Target, a WXG100 family type VII secretion target from Streptomyces: MASEFARLLKQDFSDAKADAEACVTAWRKLSTTMDALTNRHRAHVTGPLHRSWKGDDADSALFFLEDVESRLGVVETEAMAVARVVDTTRIWMESAQTALRNAVRRAEEDRFEVDDDGWVTDPTTADLPRNDPDAQQIVADRSGLLGEYRARITAR

Starting design, a 92-residue minibinder: DDVSFELEIDEDGNIVTTQEQEKNGKTFVLYNVYDPEKDRIIAVGFVIDEDGNAEMFFTDGDIVEIEKVRVDSAAEARRIAEEIIEEALAND

Structure prediction before any mutation:
Amino acid sequence: MASEFARLLKQDFSDAKADAEACVTAWRKLSTTMDALTNRHRAHVTGPLHRSWKGDDADSALFFLEDVESRLGVVETEAMAVARVVDTTRIWMESAQTALRNAVRRAEEDRFEVDDDGWVTDPTTADLPRNDPDAQQIVADRSGLLGEYRARITAR
Amino acid sequence: DDVSFELEIDEDGNIVTTQEQEKNGKTFVLYNVYDPEKDRIIAVGFVIDEDGNAEMFFTDGDIVEIEKVRVDSAAEARRIAEEIIEEALAND
Repeated sequence: MASEFARLLKQDFSDAKADAEACVTAWRKLSTTMDALTNRHRAHVTGPLHRSWKGDDADSALFFLEDVESRLGVVETEAMAVARVVDTTRIWMESAQTALRNAVRRAEEDRFEVDDDGWVTDPTTADLPRNDPDAQQIVADRSGLLGEYRARITAR
Repeated sequence: DDVSFELEIDEDGNIVTTQEQEKNGKTFVLYNVYDPEKDRIIAVGFVIDEDGNAEMFFTDGDIVEIEKVRVDSAAEARRIAEEIIEEALAND
């Protein structure tokens, strides 16, 4: 668990992002290419044969060709679905990392410390006098903030 | 009814699809090559009866040809279609 927090926080996704973007692009390209192929098949194979070829054999063949077009459409839809899954997964992971980094940054801006396990501590109160009422109020105020930052980081 | 569908991308980036179906004693074969750079389809198909008599069609987007041929099997039809399409691509 500790190594996974540090890995997620520090993970450089630049290579993985480039690979995912290339993968999304390739699958989207396949999907658009299949759409163009299907349109060409309809316009330049099925359509002209429908007009030129007559008889019972032609009717059966045209039915077969329409089934071909349906199967090509399935490939198009499946390629787009793969692209959407890859892209959505990448976006979700980047959003999670950004949210975690922001939570850690905000805790550090309030002078808390976040260790490699994601545990938040407050070093600013460690040396305060125990018998000082002002110090006790400072500890109480920061203890509330500490709990809030721990909750934000744990939710990631 | 037996149906098969195959799709591959060749080394030039063309999409090659093959479909075969047997129905009512007839065998249907379709071989498609789509060139995405030229937005061009070349197709060869067959309707083969039980005796091996067939009607073959060819289209390259501009020309549609239909002729009667003799083909003994779907495998032979496939081989003939591949040769016709390779020739058409080579002349392109």

The site is a largely helical surface, met by the binder's strands. It offers hydrophobic patches around target M34 and L37, L49 and W53, and F64 and L65, along with the charged target residues R40, D57 and R71. All structures and binding effects here are computed predictions, not experimental measurements.

## Candidate 1: L7V

Binder L7, on strand 1, touches target M34 and V75. For binding to the target, L7V is predicted to be beneficial, and it becomes the current lead. V7 keeps M34 and gives up V75. Valine may suit the strand better, but the contacts do not explain the gain.

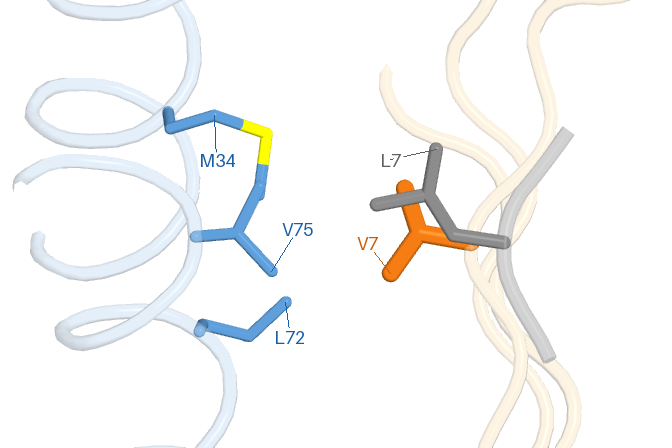
L7V with target M34, L72 and V75, showing the old side chain in gray, the new one in orange and target residues in blue. Here and below, any dashes link polar atoms that lie close in one sampled model; a bond that most other predictions lack is treated as absent in the text.

## Candidate 2: I41W

Binder I41, on strand 4, rests against target R40, H41 and V45. The model indicates impaired binding for I41W, so I41 stays. Tryptophan additionally reaches target L37, H44 and L72, while binder F5, I15 and Q19 lose contacts. Its bulk may unsettle the surrounding fit.

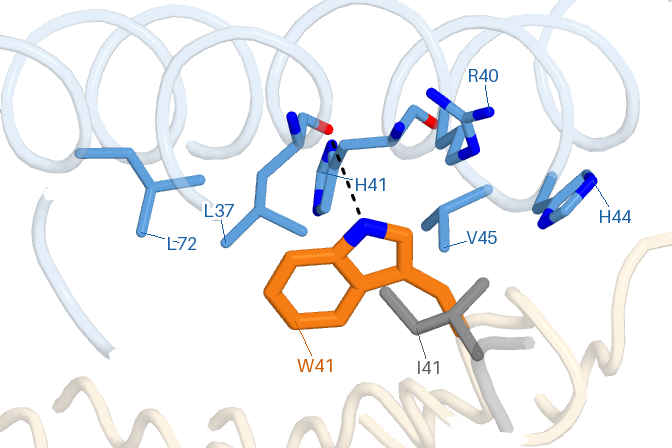
I41W with target L37, R40, H41, H44, V45 and L72.

## Candidate 3: E55S

Binder E55, on strand 5, touches and hydrogen-bonds to target W53. In the modelled complex, E55S binds more favorably than the current lead and is carried forward. Serine still touches W53 and hydrogen-bonds to target D57. The likely benefit is a neutral partner for that aspartate in place of a repelling negative charge.

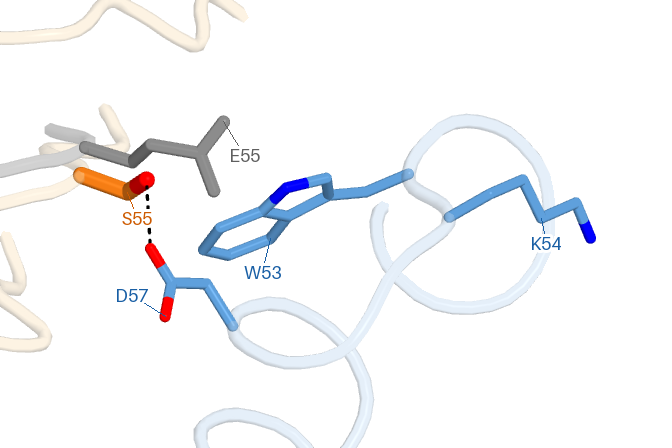
E55S with target W53, K54 and D57.

## Candidate 4: E20V

Binder E20, on strand 2, makes no lasting contact with the target. With E20V, predicted affinity roughly matches the current lead, and the edit is dropped. Valine does not engage the target either, which probably explains the indifference.

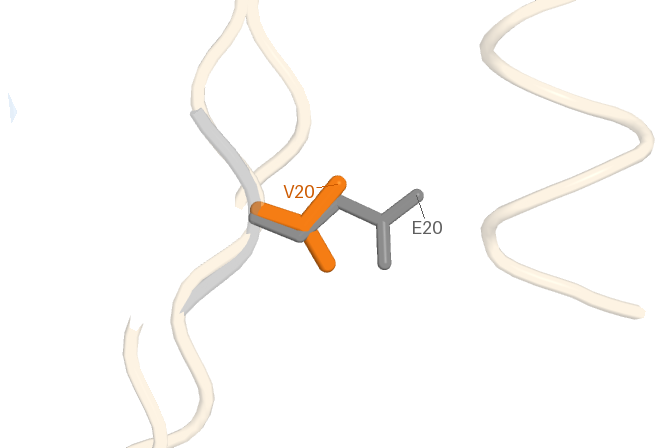
E20V, with no target residue near enough to draw.

## Candidate 5: K23Y

Binder K23, on strand 2, lies against target F63 and F64. K23Y is expected to bind on par with the current lead, so K23 stays. Tyrosine meets the same rings, suggesting that the hydrocarbon part of lysine already serves as well.

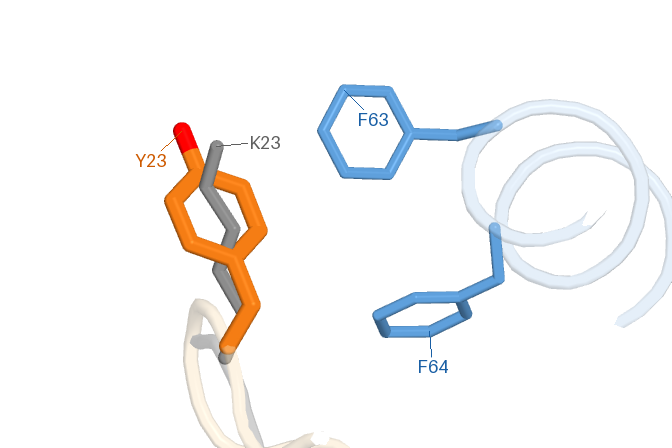
K23Y with target F63 and F64.

## Candidate 6: L30S

Binder L30, on strand 3, contacts target L65 and V68. By prediction, L30S should bind much as the current lead does, and it is not kept. Serine has no persistent target partner. The contacts do not explain why losing the leucine costs so little.

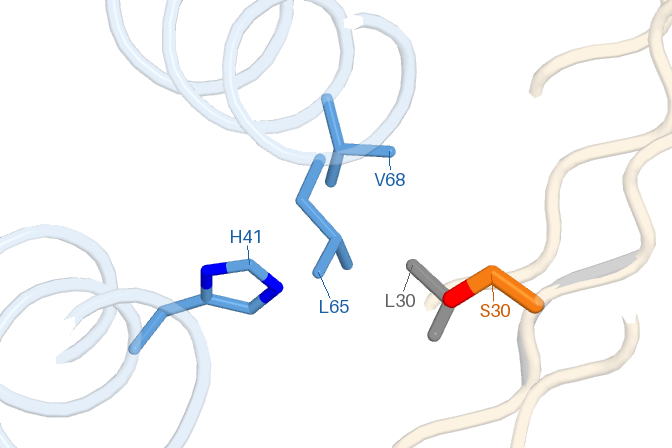
L30S with target H41, L65 and V68.

## Candidate 7: V47Y

Binder V47, on strand 4, touches target D57 and A61. V47Y is predicted to harm binding, and V47 stays. Tyrosine contacts target D57 and F64 and hydrogen-bonds to S60, but binder K26 loses its salt bridge to D57, and binder S55 its packing there. The ring probably crowds this polar cluster.

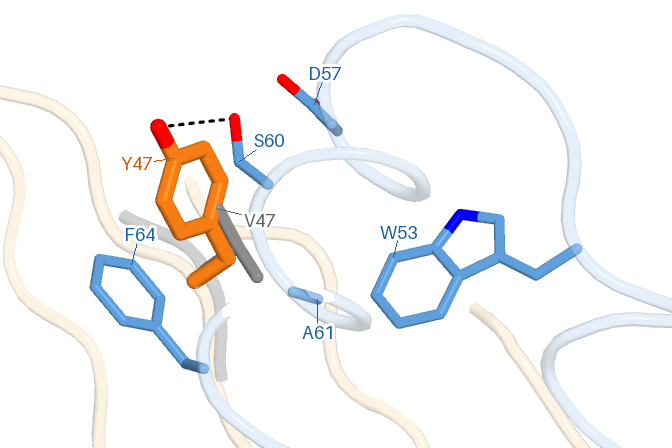
V47Y with target W53, D57, S60, A61 and F64.

## Candidate 8: I41L

Leucine replaces binder I41, which meets target R40, H41 and V45. Modelled binding is essentially unaltered, so the current lead stands. L41 keeps R40 and H41 but loses V45. An aliphatic side chain of the same size appears to fit about equally well.

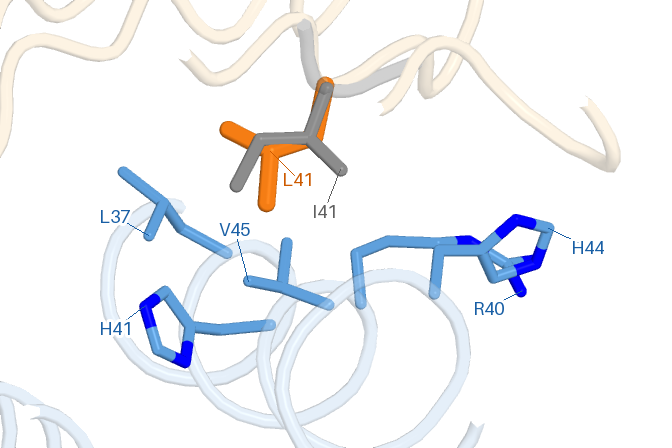
I41L with target L37, R40, H41, H44 and V45.

## Candidate 9: F28G

Binder F28, on strand 3, sits against target F64 and L65. In the computed complex, F28G binds more favorably than the current lead, and it joins L7V and E55S. Glycine only grazes F64. Binder L30 now touches that residue, and binder Q19 moves its hydrogen bond from target D67 to the F64 backbone. Removing the ring may let its neighbors settle against the helix.

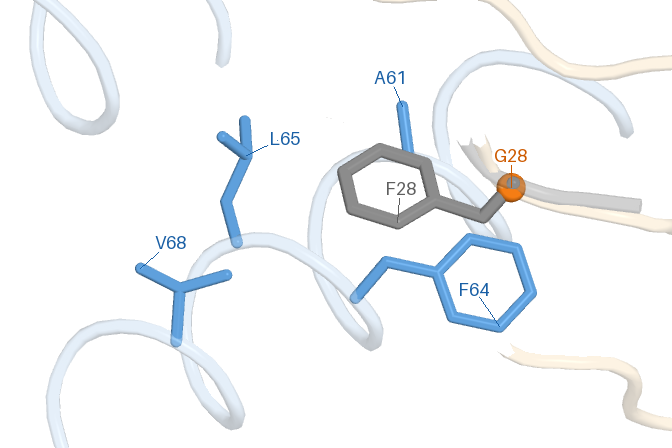
F28G with target A61, F64, L65 and V68.

## Candidate 10: F57V

Binder F57, on strand 5, nestles among target L49, W53 and L65. With F57V, predicted affinity falls far below the current lead, and F57 stays. Valine keeps L49 and W53 but misses L65, while binder Q19 and L30 lose contacts with target F64. The smaller side chain likely leaves this hydrophobic patch underfilled.

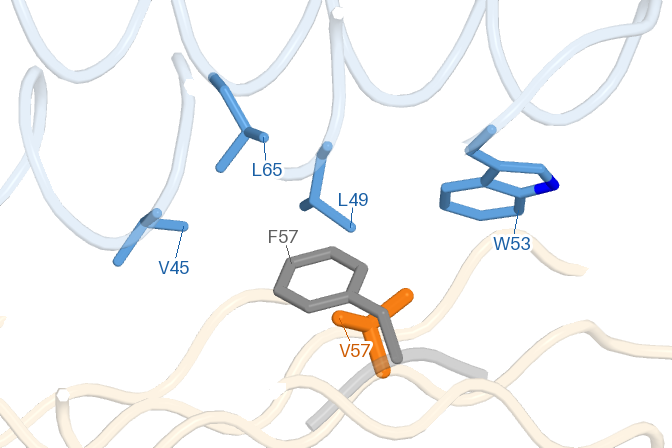
F57V with target V45, L49, W53 and L65.

## Candidate 11: L30K

Binder L30 now touches target F64 and L65. L30K is expected to bind much more weakly than the current lead and is discarded. Lysine keeps L65 and hydrogen-bonds to target H41, but loses F64. Since serine is tolerated in candidate 6, the likely problem is a charge in hydrophobic surroundings. That candidate still has binder F28, however, so L30 may also matter more after F28G.

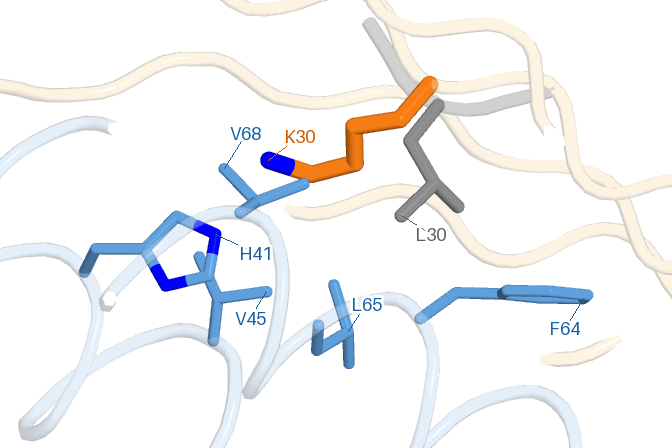
L30K with target H41, V45, F64, L65 and V68.

## Candidate 12: Y34M

Binder Y34, on strand 3, spans target T33, A36, L37 and R40. Y34M is predicted to bind far less avidly than the current lead, so Y34 stays. Methionine retains only L37. New hydrogen bonds form elsewhere, but those from binder D39 to target R40 and binder T59 to target H44 disappear. A flexible chain apparently cannot replace the broad ring.

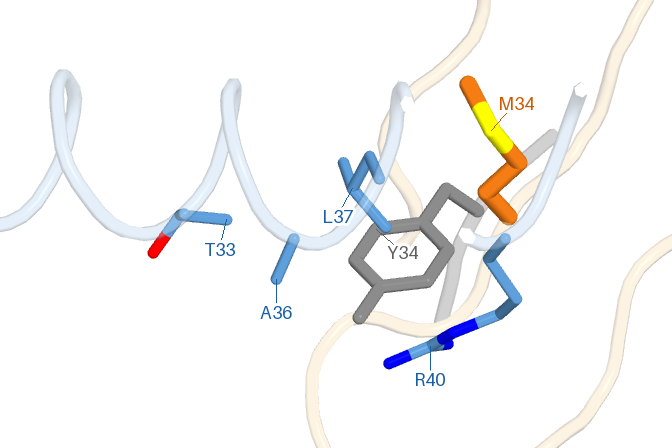
Y34M with target T33, A36, L37 and R40.

## Candidate 13: F5E

Binder F5, on strand 1, leans on target R71 and L72. F5E is predicted to be very harmful to binding and is rejected. Glutamate only brushes target R71 and V75, forming no salt bridge, and binder V7 loses target M34. This spot seems to need nonpolar coverage more than a charge opposite the arginine.

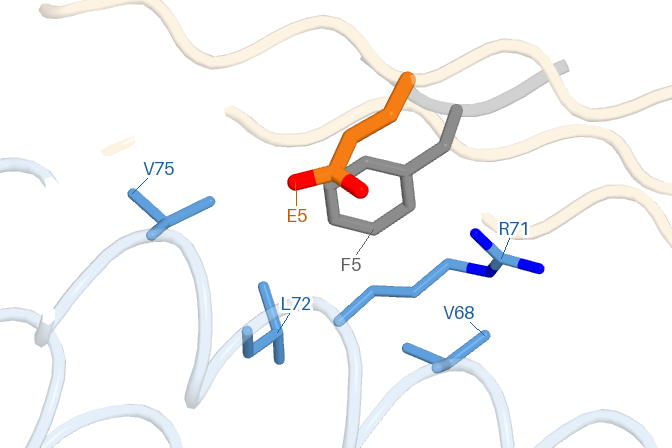
F5E with target V68, R71, L72 and V75.

## Candidate 14: Y34T

Threonine replaces binder Y34, the ring covering target T33, A36, L37 and R40. The model indicates severely impaired binding, and the current lead is unchanged. T34 touches L37 and hydrogen-bonds to R40 but leaves T33 and A36. As with methionine, lost coverage is the probable cause, and keeping a hydroxyl does not make up for it.

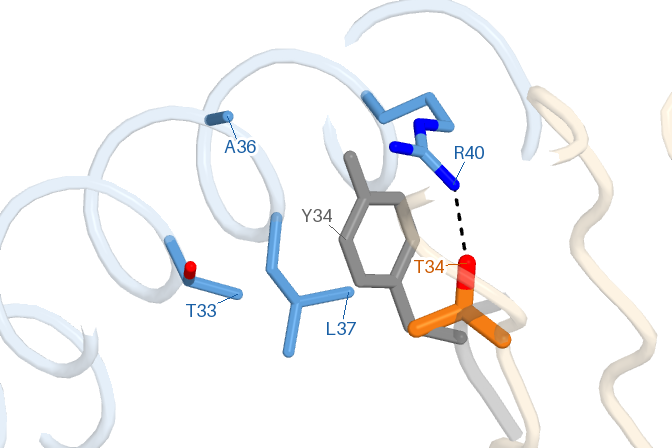
Y34T with target T33, A36, L37 and R40.

## Candidate 15: I41V

This edit shortens binder I41 where it meets target R40, H41 and V45. In the modelled complex, I41V binds about as favorably as the current lead, which keeps I41. Valine touches only R40. Taken with leucine and tryptophan, this suggests that the position tolerates lost contacts better than added bulk.

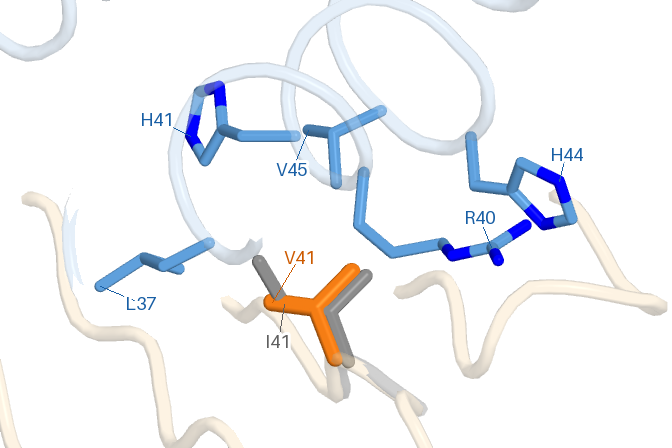
I41V with target L37, R40, H41, H44 and V45.

## Candidate 16: D39N

Binder D39, on strand 4, forms a salt bridge and a backbone hydrogen bond with target R40. With D39N, computed affinity is about level with the current lead, and D39 stays. Asparagine keeps the backbone bond and rests against R40, so the charge appears dispensable.

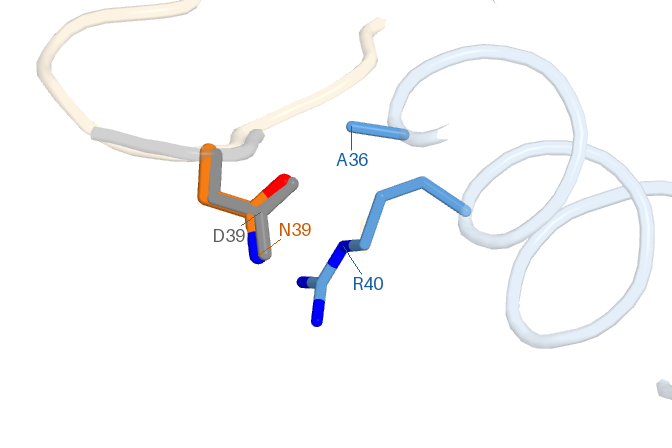
D39N with target A36 and R40.

## Final design

The best design is candidate 9, carrying L7V, E55S and F28G: DDVSFEVEIDEDGNIVTTQEQEKNGKTGVLYNVYDPEKDRIIAVGFVIDEDGNASMFFTDGDIVEIEKVRVDSAAEARRIAEEIIEEALAND

It is predicted to bind far better than the starting design, and its interface is modelled with confidence.

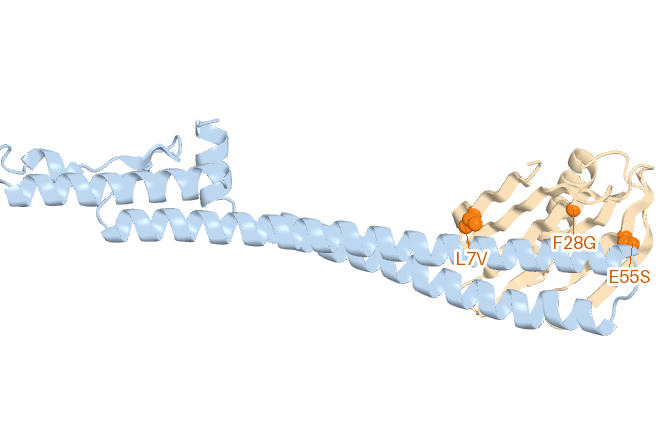
The whole final complex, with the target in pale blue, the binder in pale orange and the side chains that differ from the start as orange spheres.

## What this target wants

The predictions favor aromatic side chains at three binder positions: F5 against target R71 and L72, Y34 across target T33, A36, L37 and R40, and F57 among target L49, W53 and L65. Every replacement tried at these positions carries a large predicted cost.

Elsewhere they favor modest size: valine at binder positions 7 and 47, glycine at 28, and isoleucine, leucine or valine at 41. Near target D57, they prefer a small, neutral hydrogen-bonding residue at binder position 55, and in the final model binder K26 and K68 form salt bridges with that aspartate.

The predictions argue against large rings at binder positions 41 and 47, glutamate at 5 or 55, and lysine at 30. Extra contacts alone are a poor guide, since an edit can reach more of the target while its neighbors lose their hold.